# Antibody Fv variants against a bacterial SET domain-containing protein

The surface covered by this antibody Fv centers on a strand and a leucine- and proline-rich loop near the N-terminus of its target, a bacterial SET domain-containing protein, and extends onto neighboring loops and helical residues. Every structure and outcome here is a computational prediction, not a laboratory measurement.

Target sequence: MILPSYKIAPSLLPGAGLGLFLTEPVSAGRIITAPDAIDRTWTGRQLAEQPELAGLQHTSARWFEDRYTVSPDWPDECYLNHSFEPTGLWHLGFVFAMDELPTGCEITIDYRHLLPPGISEDFTDALTGQTITGWTWADSLRISTEALAALLSGAGRT

Starting design: VH: EVQLVESGGGLVQPGGSLKLSCAASGFTFSKAYVHWVRQASGKGLEWVGRIAPRVYGFATAYAASMRGRLTISRDDSKNTAFLQMNSLKSDDTAMYYCVIQRYAPLEQWGQGTLVTVSS VL: DIVMTQSPLSLSVTPGEPASISCRSSQSYLDPKVTQAIEWYLQKPGQSPQPLIYLEDIRYSGVPDRFSGSGSGTDFTLKIIRVEAEDAGTYYCMQYMDEIYTFGQGTRLEIK

Structure prediction before any mutation:
Amino acid sequence: MILPSYKIAPSLLPGAGLGLFLTEPVSAGRIITAPDAIDRTWTGRQLAEQPELAGLQHTSARWFEDRYTVSPDWPDECYLNHSFEPTGLWHLGFVFAMDELPTGCEITIDYRHLLPPGISEDFTDALTGQTITGWTWADSLRISTEALAALLSGAGRT
Amino acid sequence: EVQLVESGGGLVQPGGSLKLSCAASGFTFSKAYVHWVRQASGKGLEWVGRIAPRVYGFATAYAASMRGRLTISRDDSKNTAFLQMNSLKSDDTAMYYCVIQRYAPLEQWGQGTLVTVSS
Amino acid sequence: DIVMTQSPLSLSVTPGEPASISCRSSQSYLDPKVTQAIEWYLQKPGQSPQPLIYLEDIRYSGVPDRFSGSGSGTDFTLKIIRVEAEDAGTYYCMQYMDEIYTFGQGTRLEIK
């Protein structure tokens, strides 16, 4: 679920198509998206090997460990674009504002938190040409935990 | 306070070259896009192009009419963007604005620098 | 290429009366849930342009409530409920699409 008011509009990121934009300000450390009901997950192996999921991998996200969801109905959260300097921090299925974000800000996340490790998929950084591959779960969790701790220390969250 | 100061405008002959500068302060320049927008005297606004931040490989985009004649660049260590103009023509005479995008397009405008191309 | 067409090109309004400026784009996204990247700017005489509206209807910080934007399909409108003397100048719409920024030709607003 997306907690602040938002719009889907042309992304400001070169080549990214559509993006998700705030229509109200959000303070640093506040939650932008929260997990919906997670009633079914697949392992990375199941996601790769089951034919009925092959057309849905672009809708997938890692939530924890080796567990992935797919979203065939393409909810608005799927318009969150990738950046290596994101405006939102993905942590355990939540997205936290990484700075004081004004109205109209495009929300981006680092897809390395959401992708399976070591697999180079159709996700390429549009500007650098670098292939985007996921971190291991251990690295993803450590990096996001350290980033969240730093964010909360620096911003005096309420 | 955000400040943008354009410089390097002036009188130049047709076929000449000119390099405009945009000095920025009061924000994190390395995370911002820099646009150039021009306006001939008594005319409307015309987008020239923009340069993306380092995280997007300094990718440039230009208006179709500007391709091949103009080059946008930046030096993040000096908080400065540049517009290199070559083979200038009389219809390039305009006020040139430096414009910053951080969260919304074209959100902060400089005062402009005047370029006059005259024989 | 995108073409942005403004109308009227000029209007004269008595202080306290409403004003309405239209902008039409040659292209838009077809999906009805997609907001077009439409912006409005005011350039007062002798000044740099200042932003008013973005994403069709969001006011920039510090822009008075008398300014509002709306859009439907390829047609977009800037409205001023009660025009004030400081609103005089030239209004531009702009569309961002496919990495290109395209301005309309401008609408001059005069206060009588």
């Amino acid at each position: 679920m997306i907690l602040p008011s938002y719009k889907i509009a042309p992304s400001l990121l070169p080549g990214a198509g559509l993006g998700l934009f705030l229509t109200e300000p959000v303070s640093a450390g506040r939650i932008i998206t929260a997990p919906d009901a997670i009633d079914r997950t697949w392992t990375g192996r199941q996601l790769a090997e089951q034919p009925e999921l092959a057309g849905l991998q672009h809708t997938s996200a890692r939530w924890f460990e080796d567990r992935y969801t797919v979203s065939p109905d393409w909810p608005d959260e799927c318009y969150l674009n990738h950046s290596f300097e994101p405006t939102g921090l993905w942590h355990l299925g939540f997205v936290f504002a990484m700075d004081e974000l004004p109205t109209g800000c495009e929300i981006t996340i680092d897809y390395r938190h959401l992708l399976p490790p070591g697999i180079s998929e159709d996700f390429t950084d549009a500007l650098t040409g670098q292939t985007i591959t996921g971190w291991t779960w251990a690295d993803s969790l450590r990096i996001s935990t350290e980033a969240l701790a730093a964010l909360l220390s620096g911003a005096g969250r309420t | 306070e955000v400040q943008l100061v354009e410089s390097g405008g002036g009188l130049v002959q047709p076929g000449g070259s000119l390099k405009l500068s945009c000095a920025a302060s009061g924000f994190t320049f390395s995370k911002a896009y820099v646009h150039w927008v021009r306006q001939a005297s008594g005319k409307g606004l015309e987008w020239v192009g923009r340069i993306a931040p380092r995280v997007y490989g300094f990718a440039t985009a230009y208006a179709a009419s500007m391709r091949g004649r103009l080059t946008i660049s930046r030096d993040d260590s000096k908080n400065t963007a540049f517009l290199q103009m070559n083979s200038l023509k009389s219809d390039d005479t305009a006020m040139y604005y430096c414009v910053i995008q951080r969260y919304a397009p074209l959100e902060q405008w400089g005062q402009g620098t005047l370029v006059t191309v005259s024989s | 290429d995108i073409v942005m067409t403004q109308s009227p090109l000029s209007l004269s309004v008595t202080p306290g009366e409403p004003a309405s400026i239209s902008c039409r784009s040659s292209q838009s996204y077809l999906d009805p849930k997609v907001t077009q990247a439409i912006e409005w700017y005011l350039q007062k005489p002798g000044q740099s342009p200042q932003p008013l509206i973005y994403l069709e209807d969001i006011r920039y910080s510090g822009v008075p409530d008398r300014f509002s934007g709306s859009g439907s399909g390829t047609d977009f409108t800037l409205k001023i409920i009660r025009v004030e003397a400081e609103d005089a100048g030239t209004y531009y719409c702009m569309q961002y699409m496919d990495e290109i920024y395209t301005f309309g030709q401008g609408t001059r607003l005069e206060i009588k």

Numbering is sequential along each chain. Binder residues carry the prefix VH or VL; unprefixed residues belong to the target. Initially, VL follows the strand from K7 to P10 and forms salt bridges with K7 and D76. Both chains meet the S11–G15 loop, while VH also reaches S83–E85, P102, C105 and L127. Each variant is compared with the current lead, at first the starting design.

## VH Y103D + VL Y29F + VL E99I

Predicted affinity falls sharply with these changes. VH D103 stays against P102 but loses the tyrosine's contact with C105, while VL F29 preserves contact with P10 and L18. VL I99 only grazes P14 and cannot make the glutamate's hydrogen bond to the G15 backbone. Either weakened site could account for the drop.

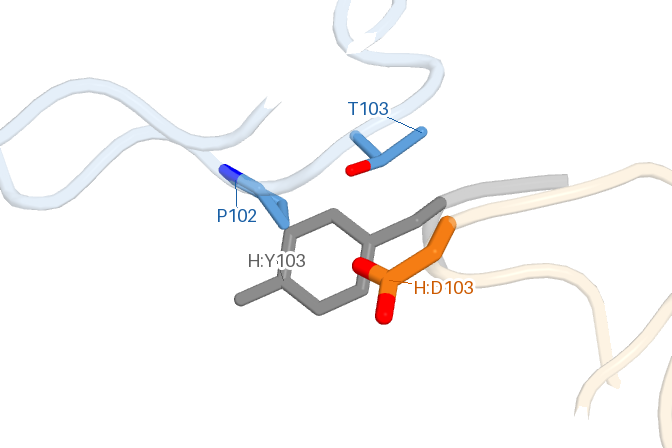
VH Y103D near P102 and T103, with the old binder overlaid on the new pose, the old side chain gray, the new one orange and target residues blue. The close-ups each come from a single predicted structure, whose polar contacts are dashed; the discussion ignores those that don't recur across predictions.

## VH Y33G + VH V55Q + VL Y29F

This variant scores level with the current lead, which stays. VH G33 lacks the tyrosine's hydrogen bond to the L12 backbone. VH Q55 leaves F84 and E85 and merely brushes S83 and L127, while VH R54 gains contact with L127. VL F29 again meets P10 and L18, making it an unlikely cause of the previous drop.

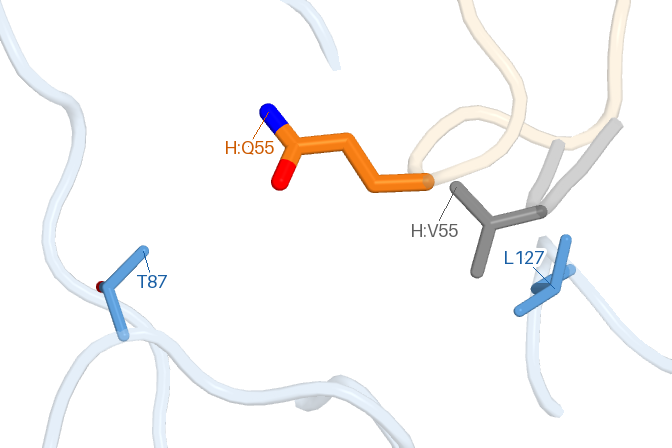
VH V55Q near T87 and L127, with the old binder overlaid on the new pose.

## VH Y33G + VH Y56F

The pair is computed to be neutral and is not kept. Hydrogen bonds from VH Y33 to L12 and VH Y56 to S83 disappear, suggesting that neither is essential. VH F56 remains against L13 and exchanges L127 for P14, another nonpolar partner. Elsewhere, VL K33 loses contact with Y79.

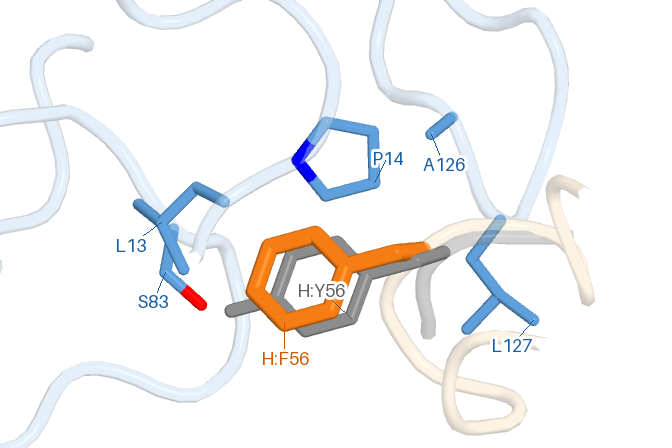
VH Y56F with L13, P14, S83, A126 and L127.

## VH Y33F + VH R54K

These changes are expected to help, and the variant becomes the current lead. Without its hydroxyl, the VH F33 ring gives up the L12 hydrogen bond and rests against P14, a common pairing of aromatic ring and proline. Neither arginine nor lysine at VH 54 contacts the target steadily, so the ring is the likelier contributor, although it is not tested alone.

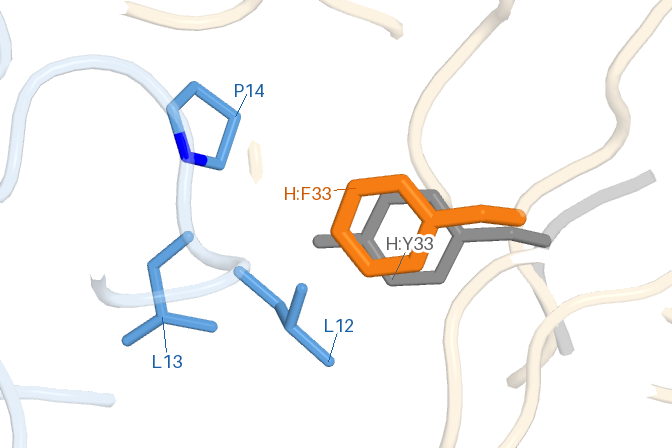
VH Y33F beside L12, L13 and P14.

## VH G57H + VH Q101F + VL T35W

This combination scores far below the current lead. VH H57 and VH F101 lose their predecessors' faint contacts with T128 and L12, respectively. VL W35 retains the K7 contact and the backbone hydrogen bond with I8. VH P105 gains P102, but VH V55 loses E85, VH A59 loses P14 and VH Y56 loses its S83 hydrogen bond. The added bulk may unsettle CDR-H2.

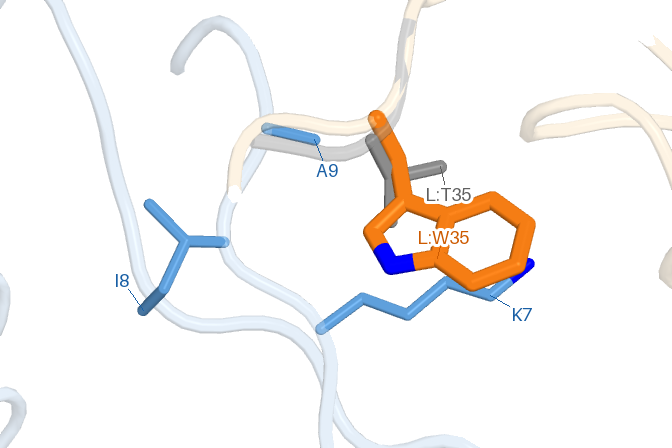
VL T35W alongside K7, I8 and A9.

## VH Y103S + VL L55G

Together these changes are computed to be strongly unfavorable. In the current lead, VH Y103 lies against P102 and C105, while VL L55 covers F21 and hydrogen-bonds to K7 through its backbone. The variant cannot be placed reliably on the target, so its contacts are unknown. Lost nonpolar surface and a more flexible CDR-L2 are possible causes.

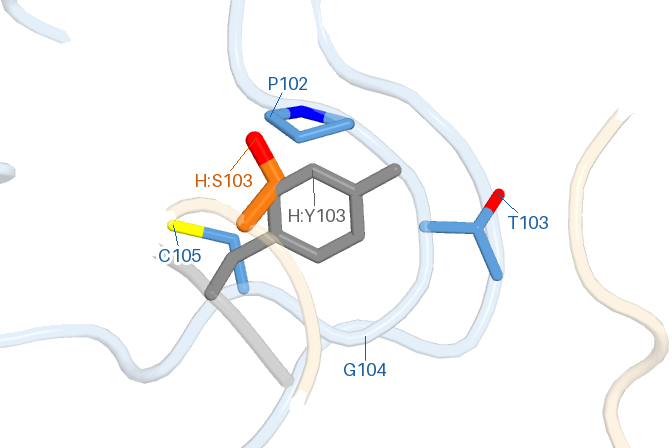
VH Y103S near P102–C105, with the variant overlaid on the earlier pose.

## VH G57Q + VL L55I

This pair is expected to hurt. VH Q57 makes fuller contact with T128 than glycine does, and VL I55 keeps the leucine's interactions with K7 and F21. VL Y54 gains a hydrogen bond to the G104 backbone, while VH A59 loses P14. These contacts do not clearly explain the decline.

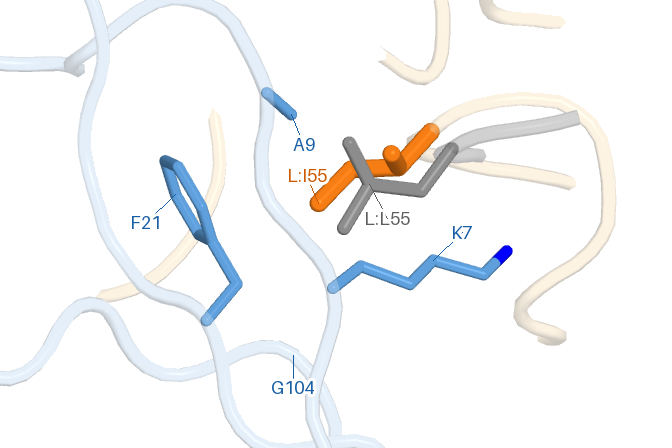
VL L55I with K7, A9, F21 and G104.

## VH Y103N + VL I58L

Predicted affinity is essentially unchanged, and the current lead stands. VH N103 keeps C105 but releases P102, and VL L58 touches T23 where the isoleucine touches T103. An aromatic ring at VH 103 therefore appears dispensable.

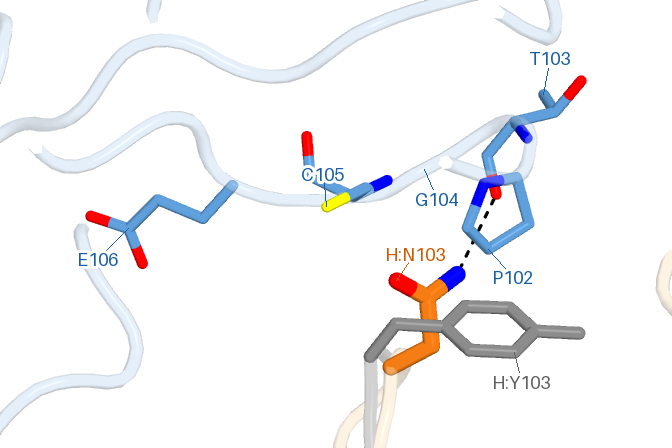
VH Y103N beside the P102–E106 segment.

## VH A52V + VH Y103N + VH P105V

Predicted affinity rises, and all three changes pass into the current lead. The larger VH V52 turns a glancing contact with P14 into a steady one. VH N103 lies against G104 and C105 instead of P102 and C105. VH V105 loses the proline's contact with L12, and VH F33 switches there from P14.

VH A104 now meets F21 and forms a backbone hydrogen bond with G104, while VL L55 and VL I58 release F21 and T103, respectively. Removing the proline may let CDR-H3 settle differently, but that effect cannot be separated from the other changes.

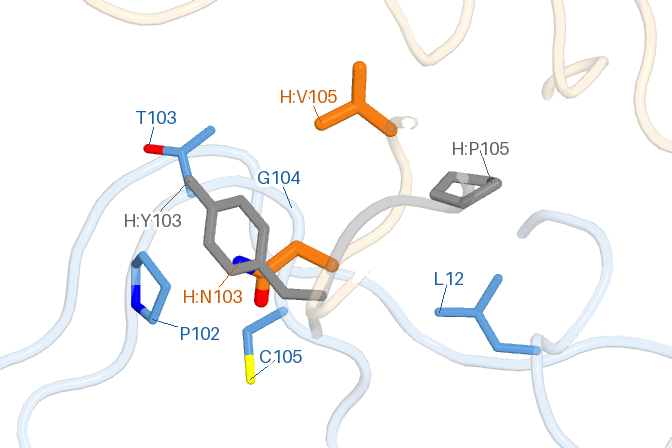
VH Y103N + VH P105V with L12 and P102–C105.

## VH F58Y + VL Y60H

These changes are expected to make little difference and are not carried forward. Neither position has a steady target contact before or after, consistent with both lying outside the interface.

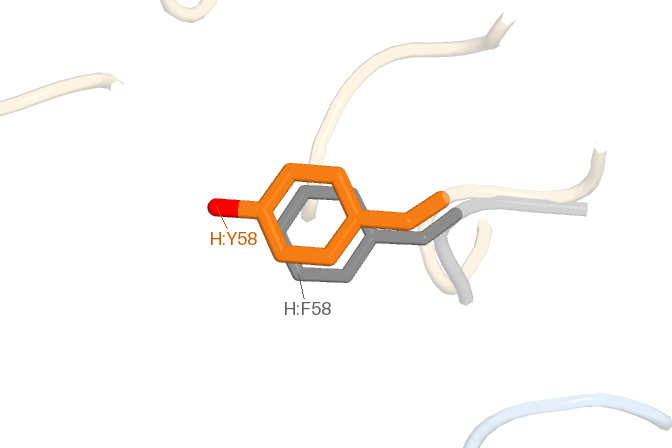
VH F58Y, with no target residue close enough to draw.

## VH N103D + VL T35R

The variant scores below the current lead. VH D103 keeps G104 and C105, and VL R35 keeps K7 and the I8 backbone bond. VH V55 gains a backbone hydrogen bond with L127, while VL Y54 loses G104. With direct contacts preserved, charge may matter: arginine sits beside the positive K7, and aspartate is costly to shield from water.

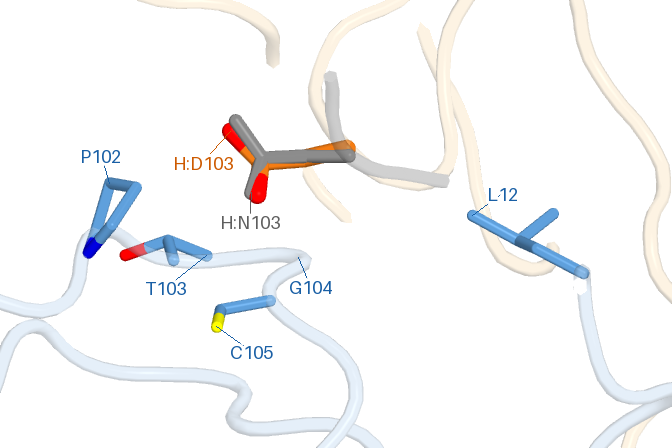
VH N103D with L12 and P102–C105.

## VH F58Y + VH R102Q

The computed effect is negligible, so the current lead remains. Old and new residues alike lack steady target contacts, and the positive charge at VH 102 seems unnecessary.

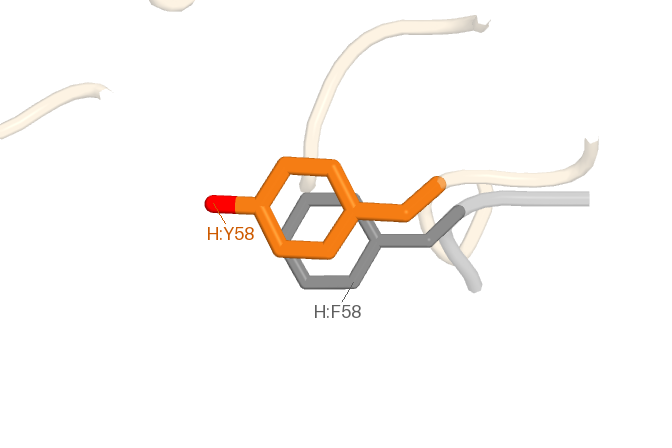
VH F58Y, with no target residue within drawing range.

## VH N103S + VL Y29R + VL Y101N

Predicted affinity holds about steady, and the changes are not adopted. VH S103 retains G104 but loses C105. VL R29 gives up the tyrosine's contacts with P10 and L18, and VL N101 loses a marginal one with L12. The contacts do not explain this tolerance, which suggests that the earlier drop with VH S103 owes something to VL L55G or to the different CDR-H3 context.

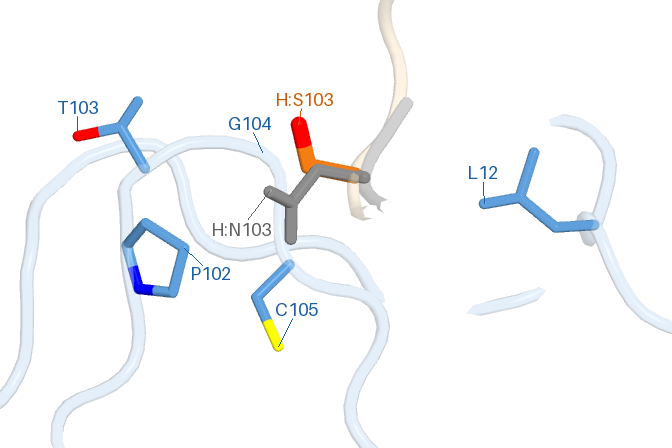
VH N103S with L12 and P102–C105.

## VH V55Y + VL T35V

This pair is computed to be unfavorable. VH Y55 keeps E85 but loses F84, and neighboring VH Y56 loses P14. VL V35 preserves the threonine's interactions with K7 and I8. The bulky ring may fit poorly, or the missing threonine hydroxyl may matter.

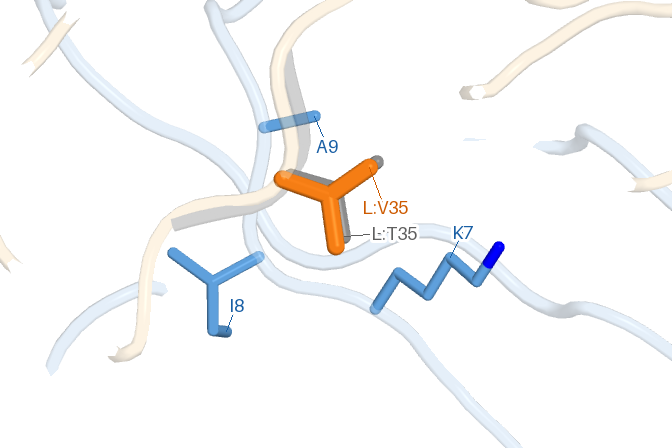
VL T35V alongside K7, I8 and A9.

## VH G57Y + VL V34A + VL I58T

The variant scores on a par with the current lead and does not replace it. Unlike glycine, VH Y57 reaches T128 and Q130, hydrogen-bonding to the latter. VL A34 still meets L18, and VL T58 trades T23 for a hydrogen bond to K7. VL D31 gains contact with L18 and a hydrogen bond to Y79, while VH A59 loses P14. The new polar bonds may do little more than replace bonds to water.

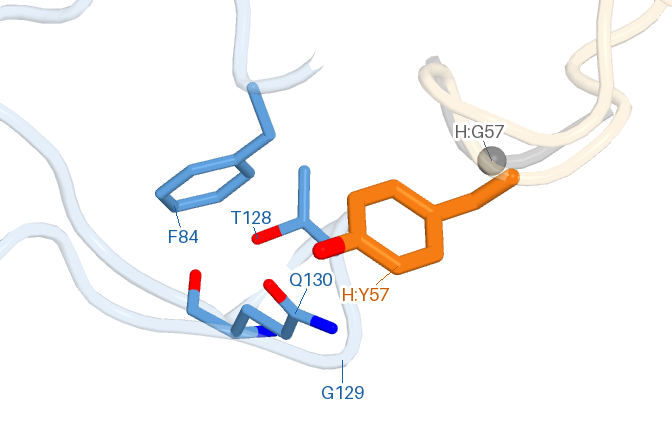
VH G57Y with F84, T128, G129 and Q130.

## The resulting design and the target's preferences

The best design overall carries VH Y33F + VH A52V + VH R54K + VH Y103N + VH P105V, with VL unchanged. It scores far above the starting design, and its interface is predicted with confidence.

Final design: VH: EVQLVESGGGLVQPGGSLKLSCAASGFTFSKAFVHWVRQASGKGLEWVGRIVPKVYGFATAYAASMRGRLTISRDDSKNTAFLQMNSLKSDDTAMYYCVIQRNAVLEQWGQGTLVTVSS VL: DIVMTQSPLSLSVTPGEPASISCRSSQSYLDPKVTQAIEWYLQKPGQSPQPLIYLEDIRYSGVPDRFSGSGSGTDFTLKIIRVEAEDAGTYYCMQYMDEIYTFGQGTRLEIK

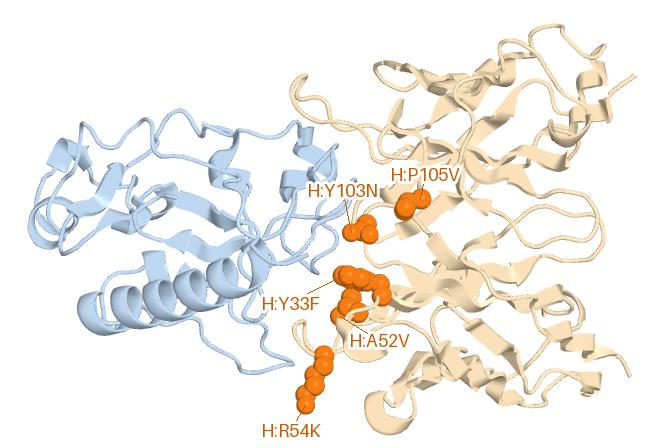
The whole final complex, with the target pale blue, the binder pale orange and side chains that differ from the start as orange spheres.

The predictions favor nonpolar side chains around L12–P14, namely phenylalanine at VH 33 and valine at VH 52, together with a CDR-H3 in which VH A104 reaches F21 and the G104 backbone. Asparagine at VH 103 and valine at VH 105 accompany that arrangement, and serine is tolerated at VH 103. On VL, the favored interface keeps VL T35 paired with I8, VL D57 and VL K33 opposite the charges of K7 and D76, and VL Y96 and VL E99 hydrogen-bonded to the loop backbone.

The predictions argue against aspartate at VH 103, aromatic rings at VH 55 or VH 101, and replacing VL T35, VL L55 or VL E99, although each caution rests on combined changes. Extra contacts near T128 and changes outside the interface, on their own, bring no predicted gain; a close fit to the central loops appears to count for more.